Interviewer: The site centres on a glutamate set among histidines, in a cell surface protein from Bacillota. Here are the two chains.

Target: MDWKGSTSYQTQFNSAVSTWNNYKSGVIRKDAWNTINDVTISDYNEVSSTAGVTSSAGTIKFNTYQMDNFTSAQKRNVCTHELGHALGLAHNAKGDVMYAYVSSVTSLSANDKASYDASYKRY

Starting minibinder: QIYTVRVRIPRERLIEIERRLRARLAELRASGPDYAEGLRYFYKHEVNEPVTEMVVEFGSEEGAREFARAAAEFQ

Here is the predicted structure of the unmutated complex.
């Protein structure tokens, strides 16, 4: 999966990339010149309860209205979670990175790993 | 034209309902290129809401209507 774009949360996003790549190395990389980009990241600002949105069309958007108030761990949680969606993972249970609500979880649970194994096998 | 379907899902049923509706989206996408074209879904990551929202865009009014029918079972 190749990514491009930028975010105000680049440090946390880079940590999130490492988190997924430490489990399956070499899968997520920055797009240098690939015209078939898998995901584009950006920020937006909207007065809402949503911290981030990932689309099936390959976009990840971070809501600065919410994210600017988060701790570093919460920012990492959101970045890791949205990358999980881009990798094909659905929402899962509390305590997992793929839980649908913002948390301070920044490491992959057994459920997150199992979901990624299932998604990776389909590719 | 884009046809949008929004489904409100209570926190306690999120995994169950989301899984069923994603299965329905896969069926619609496989029904043909007319349903697949323009079909996009969005995952929302919420701060702390008792109800979350699944948002699906269709390029086909019939696809949106079919999905809304499936989603109505959970409203």

How do they meet?

Designer: The binder's second strand pairs with target residues A51 to S56, beside that glutamate, E82. Its first helix lies over the target loop running from H91 to Y101. Every structure and shift in binding here is computed, and none is measured.

Interviewer: Each change is in the binder, and the residues it touches are the target's. We begin with E49A. The loop glutamate rests against target S49, and its backbone hydrogen-bonds to Y101.

Designer: Computed binding goes up, so this mutant becomes the parent, the design we build on. Alanine keeps the backbone bond and leaves S49, while binder R22 meets A90. The glutamate side chain seems dispensable.

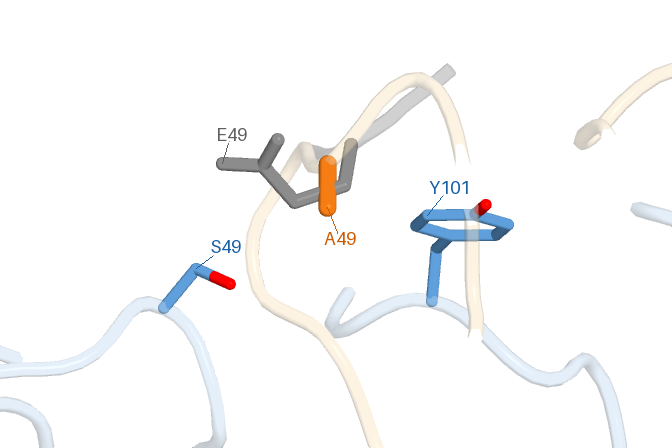
E49A near target S49 and Y101, with the old side chain gray, the new one orange and target residues blue. Here and below, any dashes link polar atoms that lie close in one sampled model; a bond that most other predictions lack is treated as absent in the text.

Interviewer: What about E46Q? This strand glutamate hydrogen-bonds to S49, T50 and the T50 backbone, lies against T50 and Y101, and pairs its backbone with A100 and V102.

Designer: A predicted loss, so the parent stays. Glutamine still bonds to S49 and T50, but gives up the T50 backbone bond and packing. A carboxylate, which accepts hydrogen bonds at both oxygens, probably fits better.

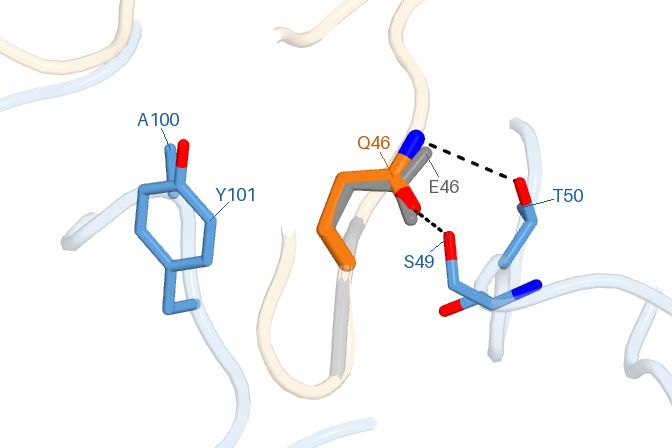
E46Q with target S49, T50, A100 and Y101.

Interviewer: V47N+A49G? The valine sits against Q66 and F70, and the alanine's backbone bonds to Y101.

Designer: Predicted binding is weaker, although those contacts survive and asparagine adds a hydrogen bond to Q66. A polar group beside F70 may be costly, or glycine may loosen the loop.

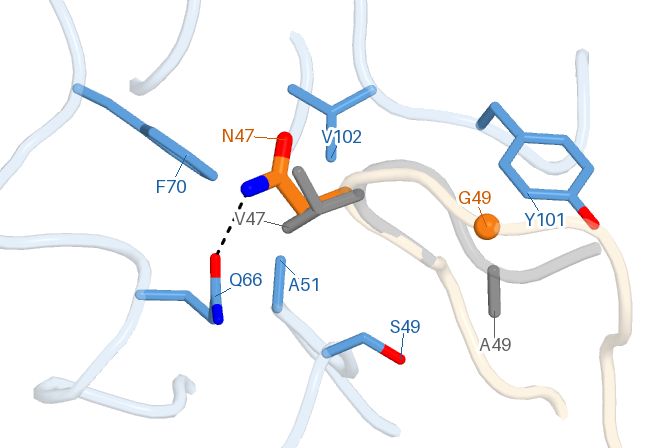
V47N+A49G near target S49, Q66, F70 and Y101.

Interviewer: And E46P, replacing the glutamate that holds S49 and T50?

Designer: That brings a large predicted loss. The bonds to S49, T50 and A100 disappear. Proline has neither a polar side chain nor a backbone NH, so it probably fails in both of the glutamate's roles.

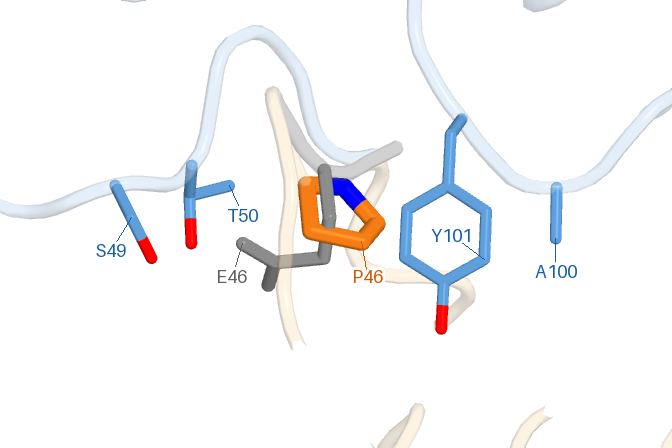
E46P with target S49, T50, A100 and Y101.

Interviewer: R29A changes a first-helix arginine with no lasting target contact.

Designer: Computed binding is essentially unchanged, and the parent stands. Alanine makes no lasting contact either, so the position seems to lie outside the interface.

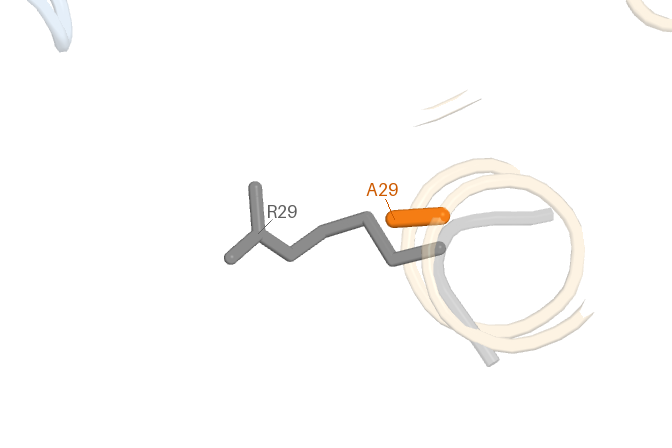
R29A, with no target residue close enough to draw.

Interviewer: E46D+A49Y shortens the acid at S49 and T50, and enlarges the residue whose backbone meets Y101.

Designer: This mutant is predicted to bind much more weakly. Aspartate bonds to T50 but misses S49 and the T50 backbone, while tyrosine adds no contact. Shorter reach is a plausible cause, though either change could contribute.

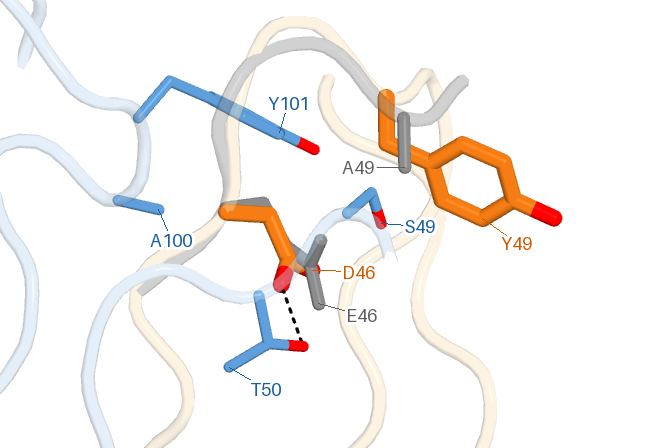
E46D+A49Y near target S49, T50, A100 and Y101.

Interviewer: Y43H+E46K? The strand tyrosine lies against H85, A90 and H91, and the glutamate bonds to S49 and T50.

Designer: Computed binding goes down sharply. Histidine bonds to H85 but leaves A90 and H91. Lysine reaches S49 and T50, yet misses the T50 backbone. Lost packing and reversed charge are both suspects.

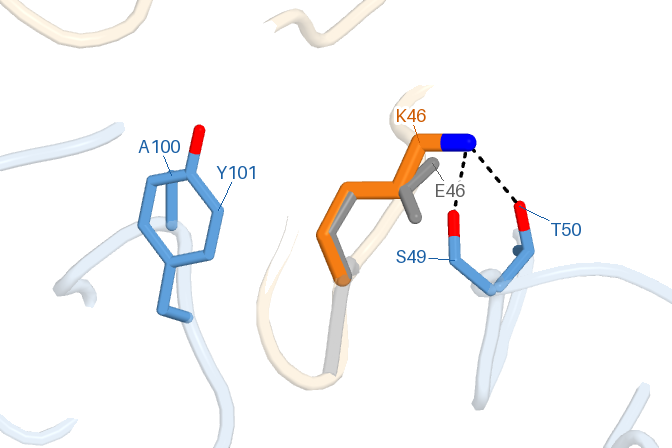
E46K with target S49, T50, A100 and Y101.

Interviewer: What does Y43R do alone, where the ring covers H85, A90 and H91?

Designer: Predicted binding is far weaker. Arginine keeps H85 and bonds to the L89 backbone, but abandons A90 and H91. This patch appears to prefer a broad aromatic ring.

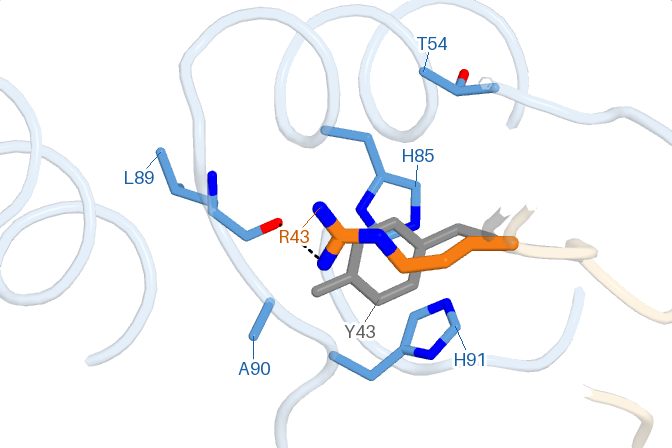
Y43R with target T54, H85, L89, A90 and H91.

Interviewer: I15L+T52L? The helix isoleucine touches N92, and the third-strand threonine touches Y101.

Designer: The pair gives a predicted gain and is carried forward. L15 spreads across H91, N92 and A93, while L52 stays against Y101. Wider coverage of the loop or a more hydrophobic neighbour for Y101 could be responsible.

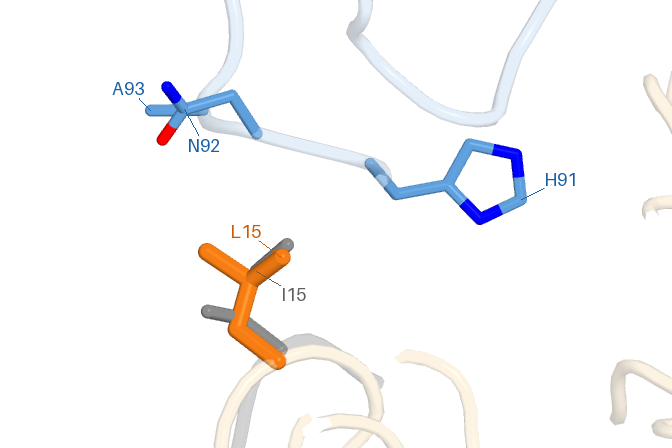
I15L with target H91, N92 and A93.

Interviewer: Then F42L+E46N. The phenylalanine rests on V53 and S55, and the glutamate holds S49 and T50.

Designer: The predicted loss is large. Leucine keeps the same partners, and asparagine bonds to S49 and T50 but not the T50 backbone. That echoes the glutamine result, although losing the phenyl ring may also matter.

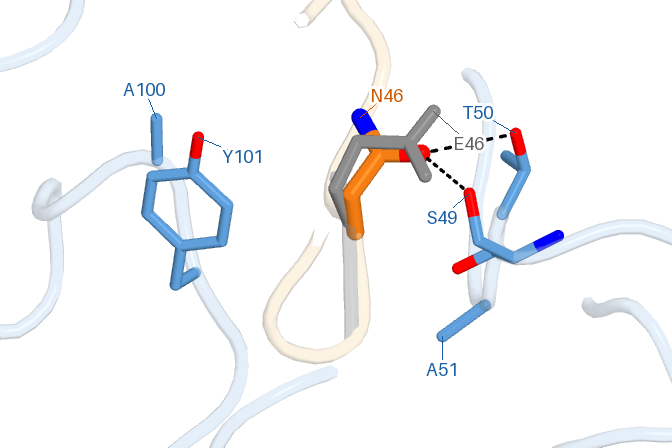
E46N with target S49, T50, A51, A100 and Y101.

Interviewer: R11V+L15F? The arginine bonds to Y99 and leans on Y101, and the leucine covers H91 to A93.

Designer: Computed binding goes down. Valine keeps Y101 but cannot bond to Y99, and phenylalanine touches only N92. Either lost contact could explain it.

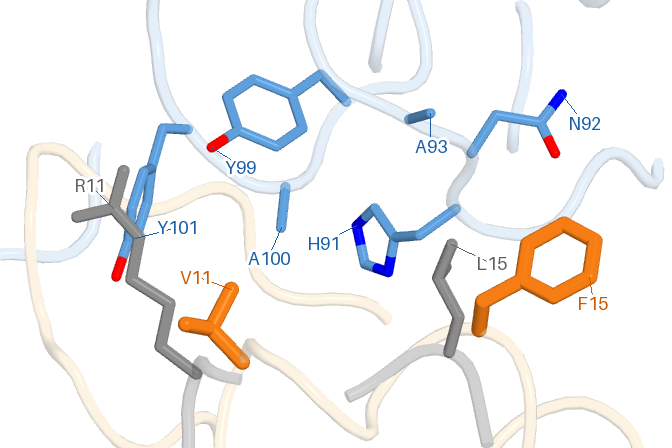
R11V+L15F near target H91, N92, A93, Y99 and Y101.

Interviewer: E18M replaces a helix glutamate that lies against H91 and hydrogen-bonds to it.

Designer: It is predicted to bind far more weakly. Methionine makes no lasting contact, and binder L15 also slips off H91. That histidine seems to need a polar partner here.

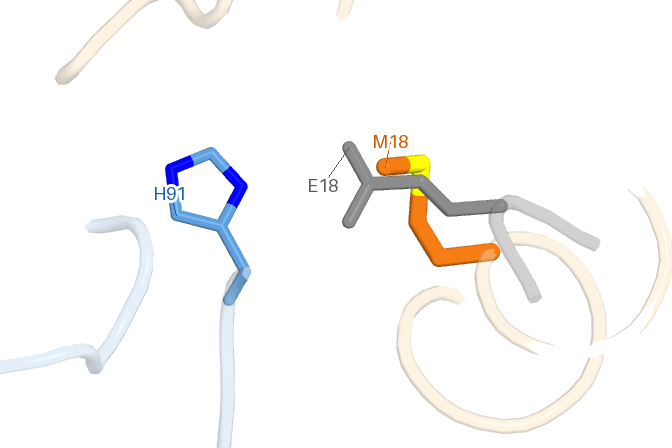
E18M with target H91.

Interviewer: Y43V+H45V? The tyrosine covers H85, A90 and H91. The histidine nestles among V78, H81 and A100 to V102, bonding to E82 and the V102 backbone.

Designer: Predicted binding is weaker. Both valines preserve strand pairing, but V43 leaves A90 and H91, and V45 loses the bonds to E82 and V102. Small nonpolar side chains may serve these pockets poorly, though their effects cannot be separated.

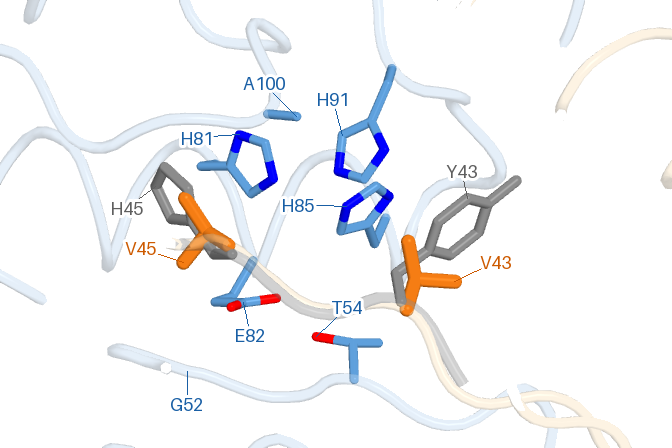
Y43V+H45V near target T54, H81, E82, H85 and H91.

Interviewer: Y41S+E46V? This tyrosine touches S56 and bonds to it through the backbone, while the glutamate holds S49 and T50.

Designer: That is a predicted loss. Serine keeps the backbone bonds without the packing. Valine cannot hydrogen-bond to S49 or T50, which is a likely cost, though not an isolated one.

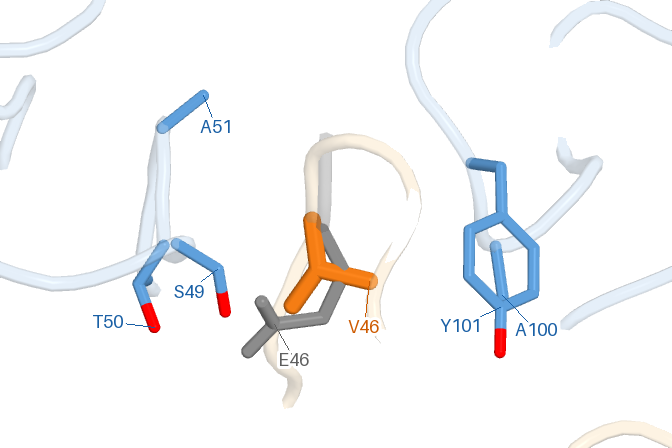
E46V with target S49, T50, A51, A100 and Y101.

Interviewer: L14Y+Y41S? The helix leucine only grazes H91 and A100, and the tyrosine again starts against S56.

Designer: This mutant is predicted to bind more tightly and becomes the parent. Y14 settles against H91, Y99, A100 and Y101, and bonds to the backbones of N92 and A100. S41 keeps its backbone bonds. The new ring plausibly fills an underused hollow, but neither change is tested alone.

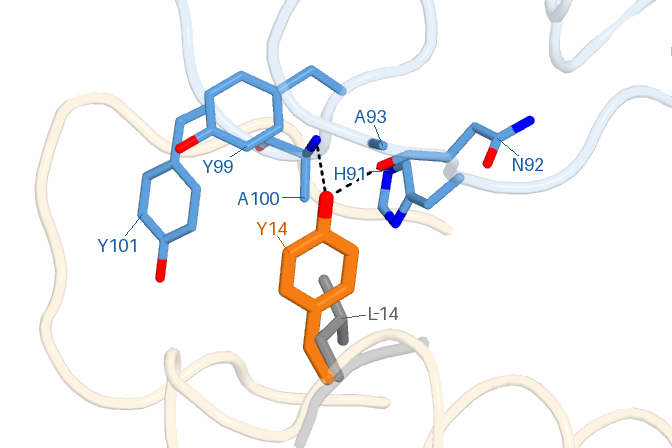
L14Y with target H91, N92, Y99, A100 and Y101.

Interviewer: R11Q+N48R? The arginine contacts Y99 and Y101, and the loop asparagine just brushes S49 and Y101.

Designer: Computed binding goes down steeply. Q11 keeps Y101 but loses the Y99 bond, and R48 remains peripheral. Valine also lost that bond, which points to R11, although both mutants carry another change.

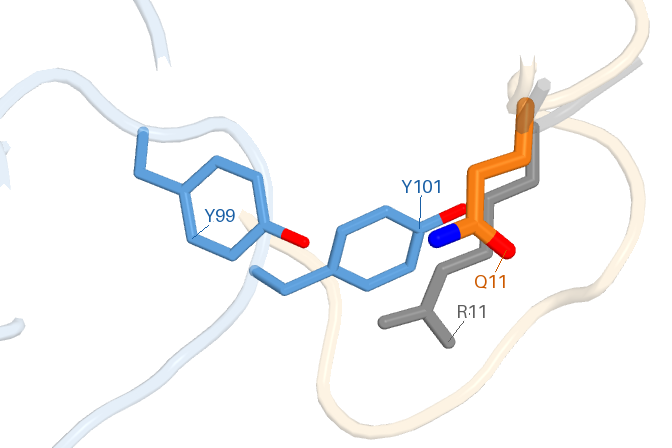
R11Q with target Y99 and Y101.

Interviewer: And E46M, at the glutamate bonded to S49 and T50?

Designer: Predicted binding is weaker. Methionine lies against S49, T50 and Y101 and keeps the backbone pairing, but its side chain forms no hydrogen bonds. Similar length is apparently not enough.

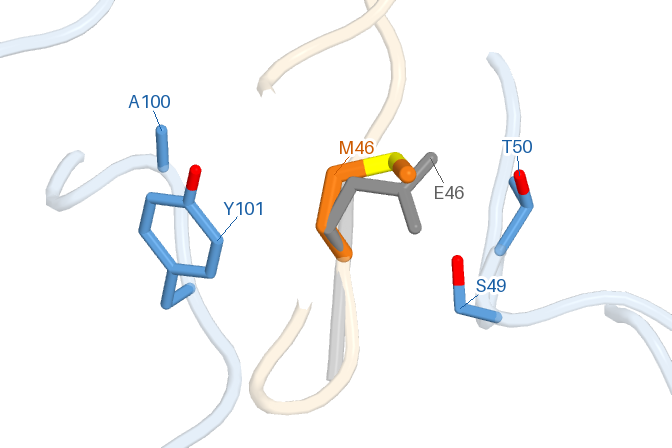
E46M with target S49, T50, A100 and Y101.

Interviewer: Which design comes out best overall?

Designer: The one carrying L14Y+I15L+Y41S+E49A+T52L. It is predicted to bind much more tightly than the start, with a confidently modelled interface.

Final minibinder: QIYTVRVRIPRERYLEIERRLRARLAELRASGPDYAEGLRSFYKHEVNAPVLEMVVEFGSEEGAREFARAAAEFQ

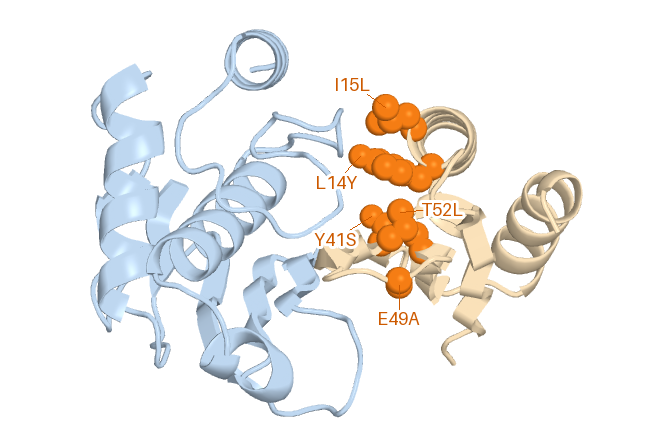
The final complex, with the target pale blue, the binder pale orange and the changed side chains as orange spheres.

Interviewer: So what does this target want?

Designer: The predictions favor a paired binder strand with an aromatic Y43 over target H85, A90 and H91, and a full-length acid, E46, at target S49 and T50. On the binder's helix, they favor E18 as a polar partner for target H91.

With less certainty, because the changes come in pairs, they favor binder H45 near target E82, hydrophobic V47 by F70 and R11 reaching Y99. The same caution applies to binder Y14 and L15 on the target's loop, and L52 against Y101. Small side chains suffice at binder positions 41 and 49.

The predictions argue against replacing E46, especially with proline, and against trading the ring at 43 for arginine or the acid at 18 for methionine.